# A minibinder against the TipAS antibiotic-recognition domain

Target, a TipAS antibiotic-recognition domain protein from Bacillota: MLEALKEAMLSGDPAGEAAQRAADLHRQWLGFWWNHYSKEAHAGLARMYVEDERFKAYYDRVHPGAAEFLKEAILIYTGMKDR

Starting binder, 70 residues: SPLSPEQQKIVKEYGEKAAKELGILENVARAEIVNSIMIFMDENGPDPDLDELKKYLEERIPYWKELLSQ

Computed backbone of the complex, before any changes:
């Protein structure tokens, strides 16, 4: 997932194919432990990536702004960007 | 690779605890716990001491509660 996020950051487009692939890989990693997938839970977690300083720092090690980029990619992936 | 059987039990236990304490859906809480475990393992190795992992998660829940109250 983190390698895919780094590649998607090079594109600069959270709606692009690379970013959406990274969001899907993130879903697959978490989906092994959820009872069932929900777009609301995925989007809720994505929003925490910029608010939880440890989550943010973890993803920002990949590239400056990576946590925000991943959040936007996931919000687009789930269809919940305007909510 | 998914988490070990012991780590999966921790996800269930702490997901339920976090959901109750934060007043959120259990699926959201489980996602927070899983992501926290993955970050912990990335920083400390793939087979962390379970007592240290539990202590780490115990500290995360009150932090999230404070964060959500802002």
């Amino acid at each position: 997932m983190l390698e895919a996020l780094k590649e998607a950051m090079l594109s600069g487009d959270p709606a692009g194919e690379a970013a959406q692939r990274a969001a899907d890989l993130h879903r697959q990693w978490l989906g092994f432990w959820w009872n069932h997938y929900s777009k609301e839970a995925h989007a809720g977690l994505a929003r925490m990536y910029v608010e939880d300083e440890r989550f943010k720092a973890y993803y920002d090690r990949v590239h400056p702004g990576a946590a925000e980029f991943l959040k936007e990619a996931i919000l687009i992936y789930t269809g919940m960007k305007d909510r | 690779s998914p988490l070990s059987p012991e780590q999966q039990k921790i996800v269930k236990e702490y997901g339920e605890k976090a959901a109750k304490e934060l007043g959120i859906l259990e699926n959201v809480a489980r996602a927070e716990i899983v992501n926290s475990i993955m970050i912990f393992m990335d920083e400390n190795g793939p087979d962390p001491d379970l007592d240290e992992l539990k202590k780490y998660l115990e500290e995360r829940i009150p932090y999230w509660k404070e964060l959500l109250s802002q």

The site is mostly helical. The target's Trp29, Leu30, Trp33 and Trp34 form a tryptophan-rich patch next to a largely nonpolar center of Leu45, Met48, Tyr49 and Phe55, while its Glu51, Asp52, Glu53, Arg54 and Arg61 make up a charged rim. Binder helix 2 runs across the site, and helix 3 meets the rim.

All structures and outcomes here come from computational prediction, and none is measured. Each variant is made from the running best and compared with it, and a replacement is carried forward only if it improves on that design.

## Contacts along helices 2 and 3

The first variant changes binder Glu32 to Asp. In helix 2, the glutamate lies against the target's Leu45, Met48 and Phe55. The replacement is computed to be neutral. Of those partners, the shorter aspartate reaches only Phe55, while binder Asn35 gains a hydrogen bond to target Tyr49 and binder Trp64 meets target Met48. Either acid puts a negative charge in nonpolar surroundings, which may be why they fare alike.

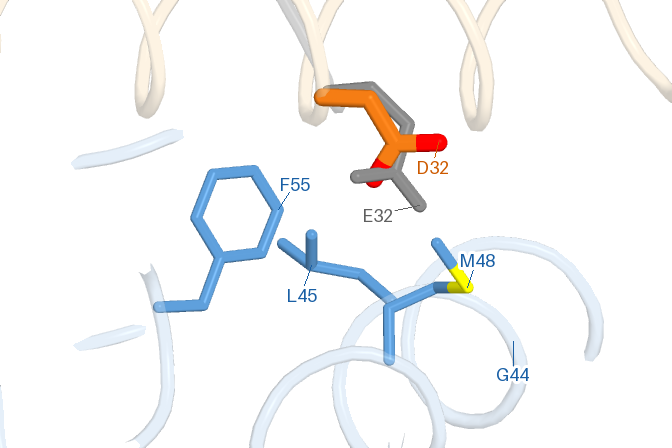
Binder Glu32 to Asp, with the old side chain in gray, the new one in orange, and target Gly44, Leu45, Met48 and Phe55 in blue. Each close-up shows one of several predicted models, with close polar atoms joined by dashes; some don't hold up in repeat predictions, and the text doesn't count them.

In helix 3, binder Tyr56 to His replaces a ring that only grazes target Arg54. The computed outcome is essentially unchanged. Histidine sits more closely against Arg54, and binder Trp64 picks up target Met48, but these additions apparently count for little.

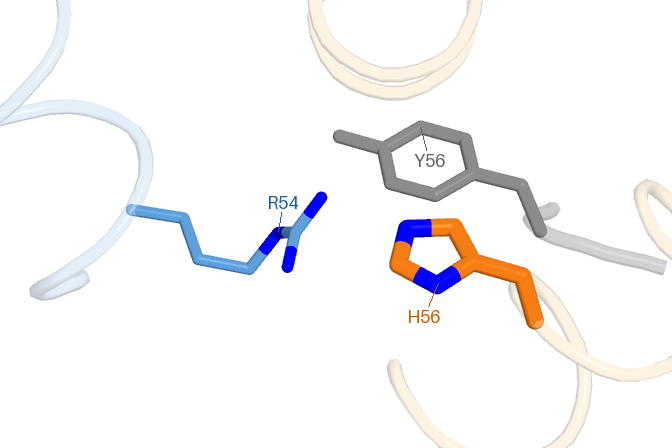
Binder Tyr56 to His beside target Arg54.

Binder Asn27 to Thr alters a residue early in helix 2 that hydrogen-bonds to the backbone of target His36. This variant is computed to be unfavorable. It cannot be placed reliably on the target, so its contacts are unknown. Threonine is shorter and branches near the backbone, and it may be unable to reproduce the asparagine's hydrogen bond.

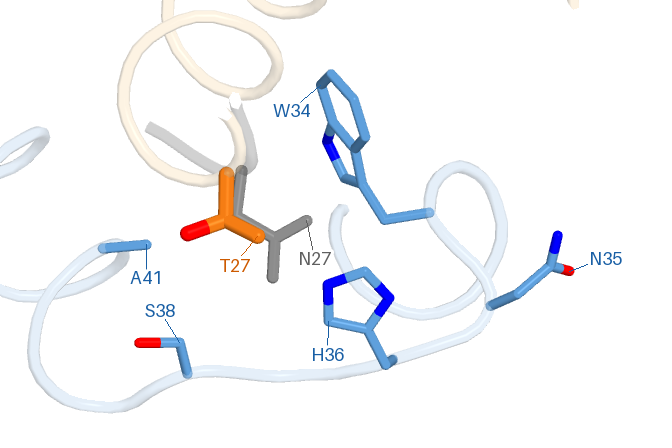
Binder Asn27 to Thr, with target Trp34, Asn35, His36, Ser38 and Ala41.

One turn along, binder Arg30 to Phe replaces a residue that hydrogen-bonds to the backbone of target Trp33. The change is computed to make little difference. Phenylalanine loses that bond and only brushes Trp33. Elsewhere, binder Glu32 leaves target Leu45, binder Asn35 bonds to target Tyr49, and binder Trp64 touches target Met48. The gains may offset the losses, or the original bond may contribute little.

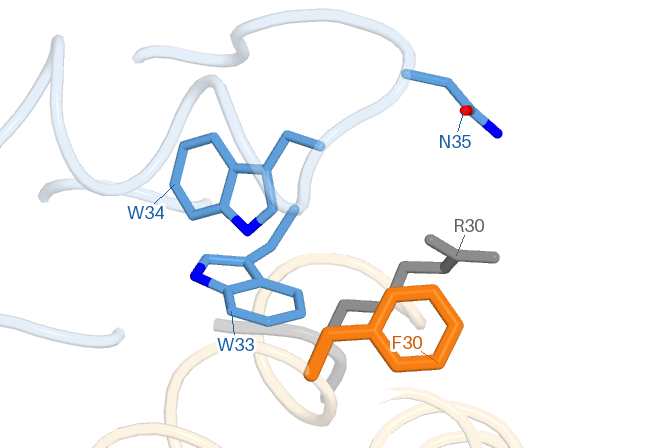
Binder Arg30 to Phe near target Trp33, Trp34 and Asn35.

Near the end of helix 3, binder Leu67 to Phe changes a side chain that rests on the target's Met48, Glu51 and Asp52. The replacement is computed to be strongly unfavorable. No dependable arrangement of the complex emerges, so contacts cannot explain the result. One possibility is that a broad, rigid ring does not fit the space that leucine occupies.

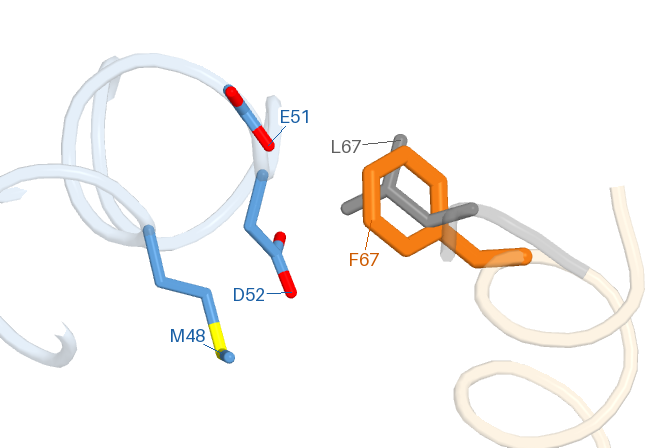
Binder Leu67 to Phe, with target Met48, Glu51 and Asp52.

## The middle and far end of helix 2

With the starting design still the running best, the next variant changes binder Asn35 to Asp. The asparagine touches the target's Tyr49 and Phe55 and hydrogen-bonds to its Tyr59. This replacement is computed to be favorable, and the variant becomes the running best. Aspartate stays against Tyr49 and Phe55 but now bonds to Tyr49 instead of Tyr59. Binder Trp64 also gains target Met48, and binder Glu32 loses target Leu45. Similar shifts accompany the neutral Arg30 to Phe variant, so the benefit probably comes from the carboxylate itself, a good acceptor for a tyrosine hydroxyl.

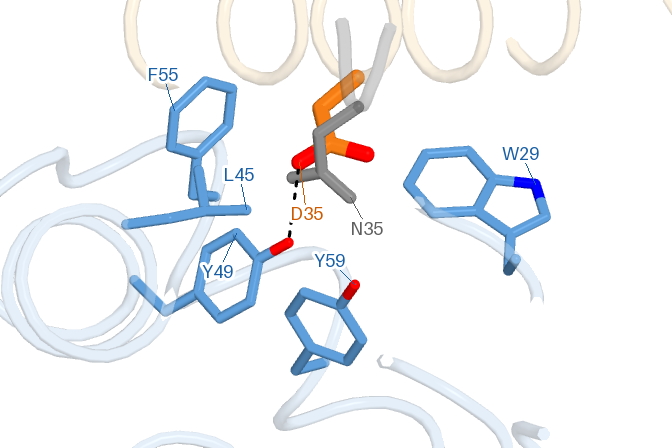
Binder Asn35 to Asp among target Trp29, Leu45, Tyr49, Phe55 and Tyr59.

Binder Glu32 to Met is made on this background, where the glutamate contacts target Met48 and Phe55. The variant is computed to be strongly favorable, and Met32 joins Asp35 in the running best. Methionine touches the same target residues, while binder Leu67 gains contact with target Glu51 and binder Trp64 loses target Met48. The likely reason is chemical: burying a carboxylate against nonpolar groups strips it of water without compensation, whereas methionine suits such neighbors. This also fits the neutral result for aspartate, which keeps the charge. Removing an acid one turn from binder Asp35 may help as well.

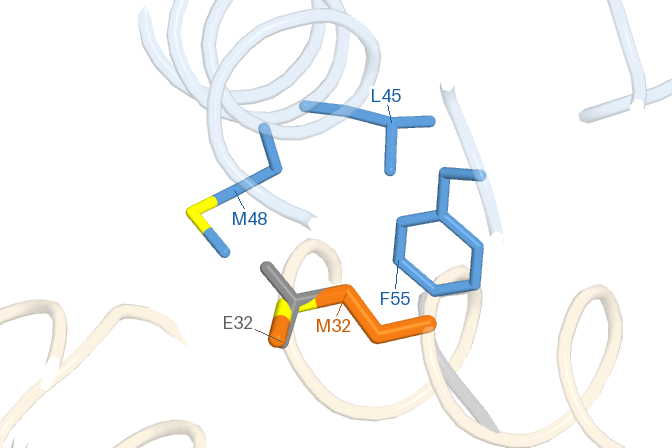
Binder Glu32 to Met, with target Leu45, Met48 and Phe55.

Binder Val34 to Ala shortens a side chain that sits against target Trp29 and Trp33. The computed effect is unfavorable. Alanine still reaches both rings, but binder Ala31 loses target Trp34. New contacts appear from binder Ser1 and Pro2 to target Phe32, and from binder Val11 to target Trp33. A lone methyl group probably covers the tryptophans less well than valine does, and the added contacts do not seem to compensate.

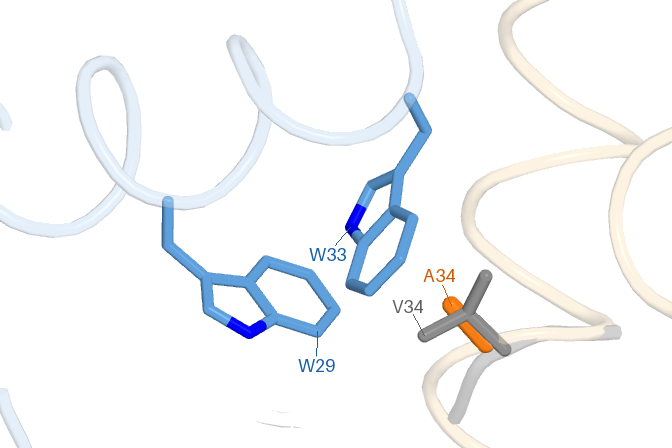
Binder Val34 to Ala beside target Trp29 and Trp33.

At the far end of helix 2, binder Asp42 to Glu lengthens an acid that forms a salt bridge with target Arg61. This is computed to be neutral. Glutamate keeps the bridge, presumably because the flexible arginine can meet either length of side chain.

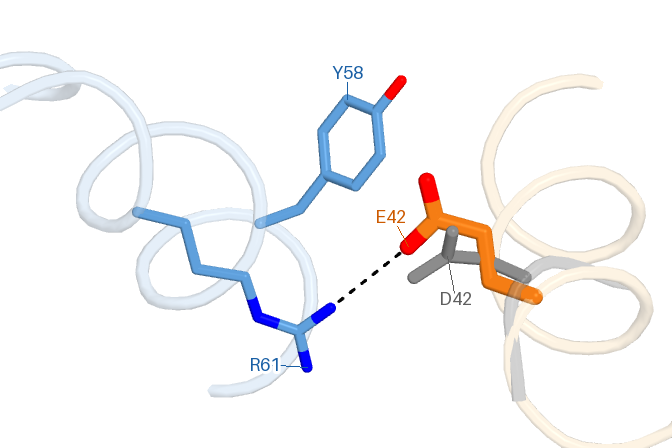
Binder Asp42 to Glu, with target Tyr58 and Arg61.

## The tryptophan patch and the charged rim

Binder Ala31 to Val enlarges a helix 2 residue in contact with target Trp34 and Leu45. The variant is computed to be about level with the running best. Valine keeps those partners and adds the target's Trp29, Leu30 and Trp33, but binder Asn27 loses its hydrogen bond to the backbone of target His36. The extra nonpolar contact may be canceled by that loss.

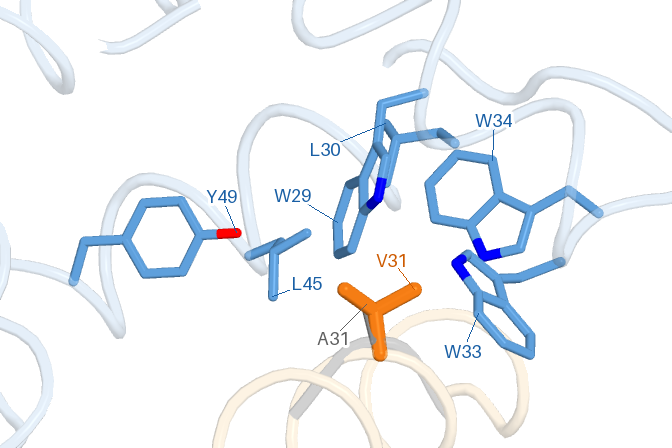
Binder Ala31 to Val among target Trp29, Leu30, Trp33, Trp34, Leu45 and Tyr49.

Binder Arg30 to Lys exchanges one basic residue for another where the arginine bonds to the backbone of target Trp33. No appreciable change is computed. Lysine preserves the bond and also lies against Trp33. Since phenylalanine is tolerated without that bond in the starting design, this position seems fairly permissive.

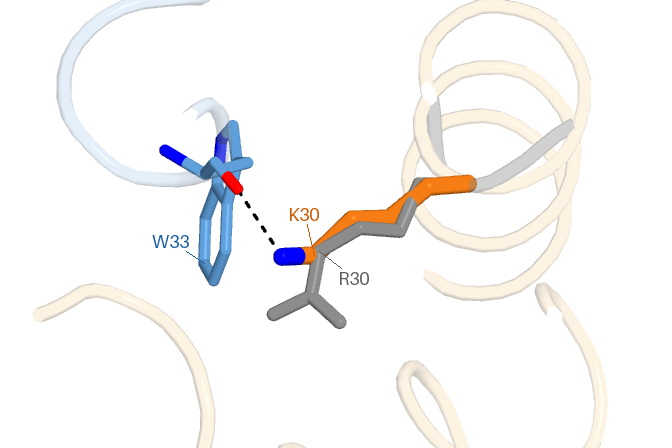
Binder Arg30 to Lys beside target Trp33.

In helix 3, binder Arg60 to Met replaces a residue that forms a salt bridge with target Asp52 and leans on target Arg54. The replacement is computed to be unfavorable. Methionine stays against Arg54 but cannot make the bridge. Binder Glu43 also loses its salt bridge to Arg54, binder Tyr56 loses contact with that residue, and binder Tyr63 no longer bonds to the backbone of target Glu53. Although binder Leu67 gains target Asp52, the pattern suggests that Arg60 helps organize a wider polar network.

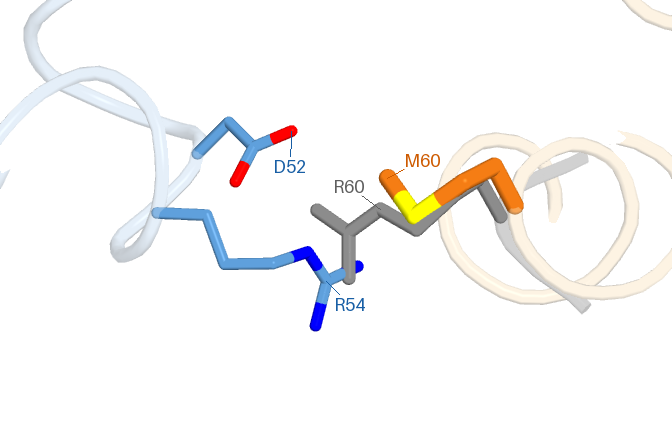
Binder Arg60 to Met, with target Asp52 and Arg54.

Binder Met38 to Leu changes a helix 2 residue that has no consistent contact with the target in the running best. The computed result is neutral. Leucine reaches target Trp29, but this contact may be too peripheral to matter.

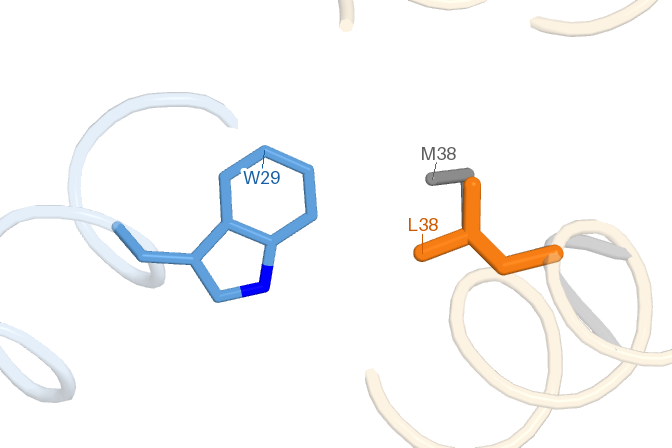
Binder Met38 to Leu near target Trp29.

Binder Ala31 to Leu puts a longer side chain where alanine meets target Trp34 and Leu45. It is computed to be neither favorable nor unfavorable. Leucine retains both partners and adds target Leu30 and Trp33, while the bond from binder Asn27 to the backbone of target His36 disappears. As with valine, added bulk appears to trade a hydrogen bond for nonpolar contact.

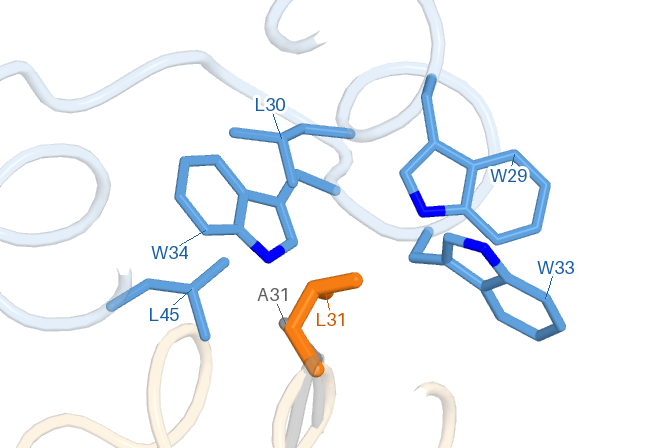
Binder Ala31 to Leu among target Trp29, Leu30, Trp33, Trp34 and Leu45.

Binder Leu67 to Met alters the end of helix 3, where leucine now rests on target Glu51. This variant is computed to be on a par with the running best. Methionine touches the target's Met48, Glu51 and Asp52, while binder Tyr63 no longer lies against Asp52. A flexible chain can probably adapt to this space in a way that the phenylalanine ring cannot.

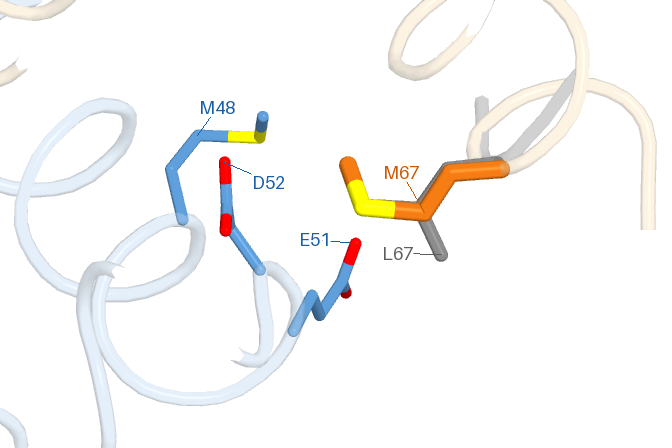
Binder Leu67 to Met, with target Met48, Glu51 and Asp52.

Binder Arg60 to Glu reverses the charge of the residue that pairs with target Asp52 and touches target Arg54. The effect is computed to be strongly unfavorable. Glutamate forms a salt bridge with Arg54 but sits close to the negative Asp52. Binder Tyr63 shifts its hydrogen bond from the backbone of target Glu53 to Asp52, binder Leu67 gains Asp52, and binder Ala31 loses target Trp34. Turning attraction into repulsion at Asp52 likely outweighs the new bridge.

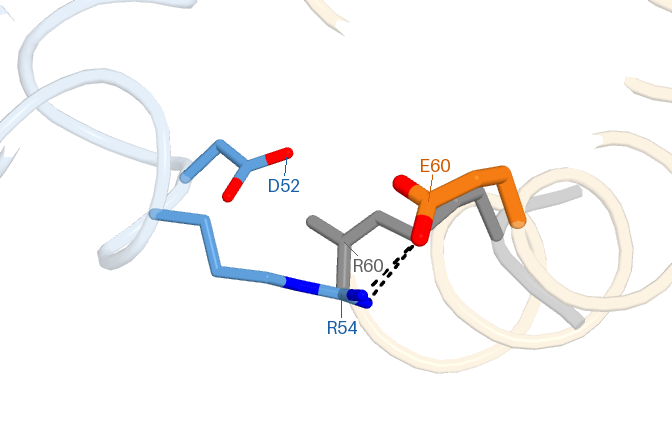
Binder Arg60 to Glu beside target Asp52 and Arg54.

Binder Arg60 to Lys keeps a positive charge where arginine bridges to target Asp52 and lies along target Arg54. The replacement is computed to be strongly unfavorable. Lysine retains the salt bridge but loses the Arg54 contact, and binder Leu67 moves from target Glu51 to Asp52. Charge alone therefore seems insufficient, and the reach and flat guanidinium group of arginine may be needed to engage both partners. The contacts do not explain why lysine fares worse than methionine.

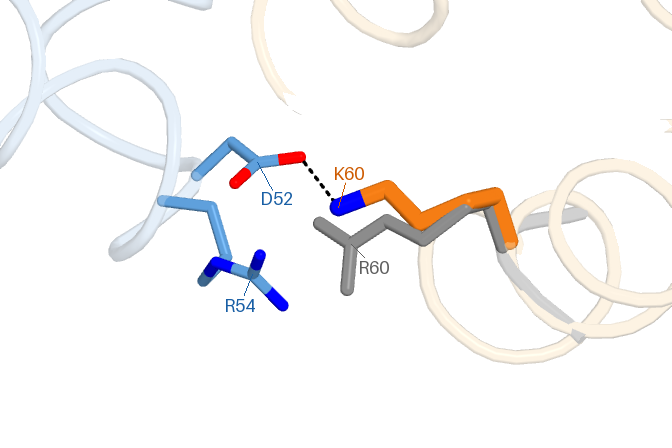
Binder Arg60 to Lys, with target Asp52 and Arg54.

## The whole interface

The best design overall carries two replacements, binder Asn35 to Asp and Glu32 to Met. It is computed to be far more favorable than the start, and its interface is predicted with confidence.

Final binder: SPLSPEQQKIVKEYGEKAAKELGILENVARAMIVDSIMIFMDENGPDPDLDELKKYLEERIPYWKELLSQ

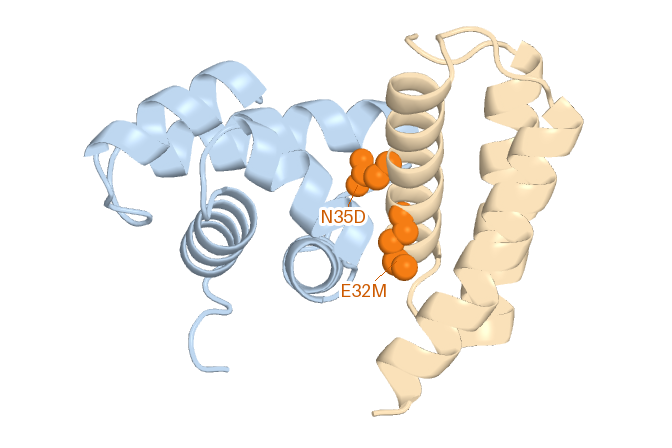
The final complex, with the target in pale blue, the binder in pale orange, and the side chains that differ from the start as orange spheres.

At the center of the site, the predictions favor a flexible nonpolar side chain such as methionine at binder position 32, against target Met48 and Phe55. One turn away, they favor aspartate at position 35, where target Tyr49 offers a hydrogen bond. Around the tryptophan patch, they favor keeping binder Val34 on target Trp29 and Trp33, and binder Asn27 within reach of the backbone of target His36. At the rim, they favor arginine at binder position 60, engaging target Asp52 and Arg54, and leucine or methionine at position 67.

Binder positions 30, 31, 38, 42 and 56 accept the replacements tried without a predicted gain, even when contacts are added. The predictions argue against an acid at binder position 32, threonine at 27, alanine at 34, phenylalanine at 67, and methionine, glutamate or even lysine at 60.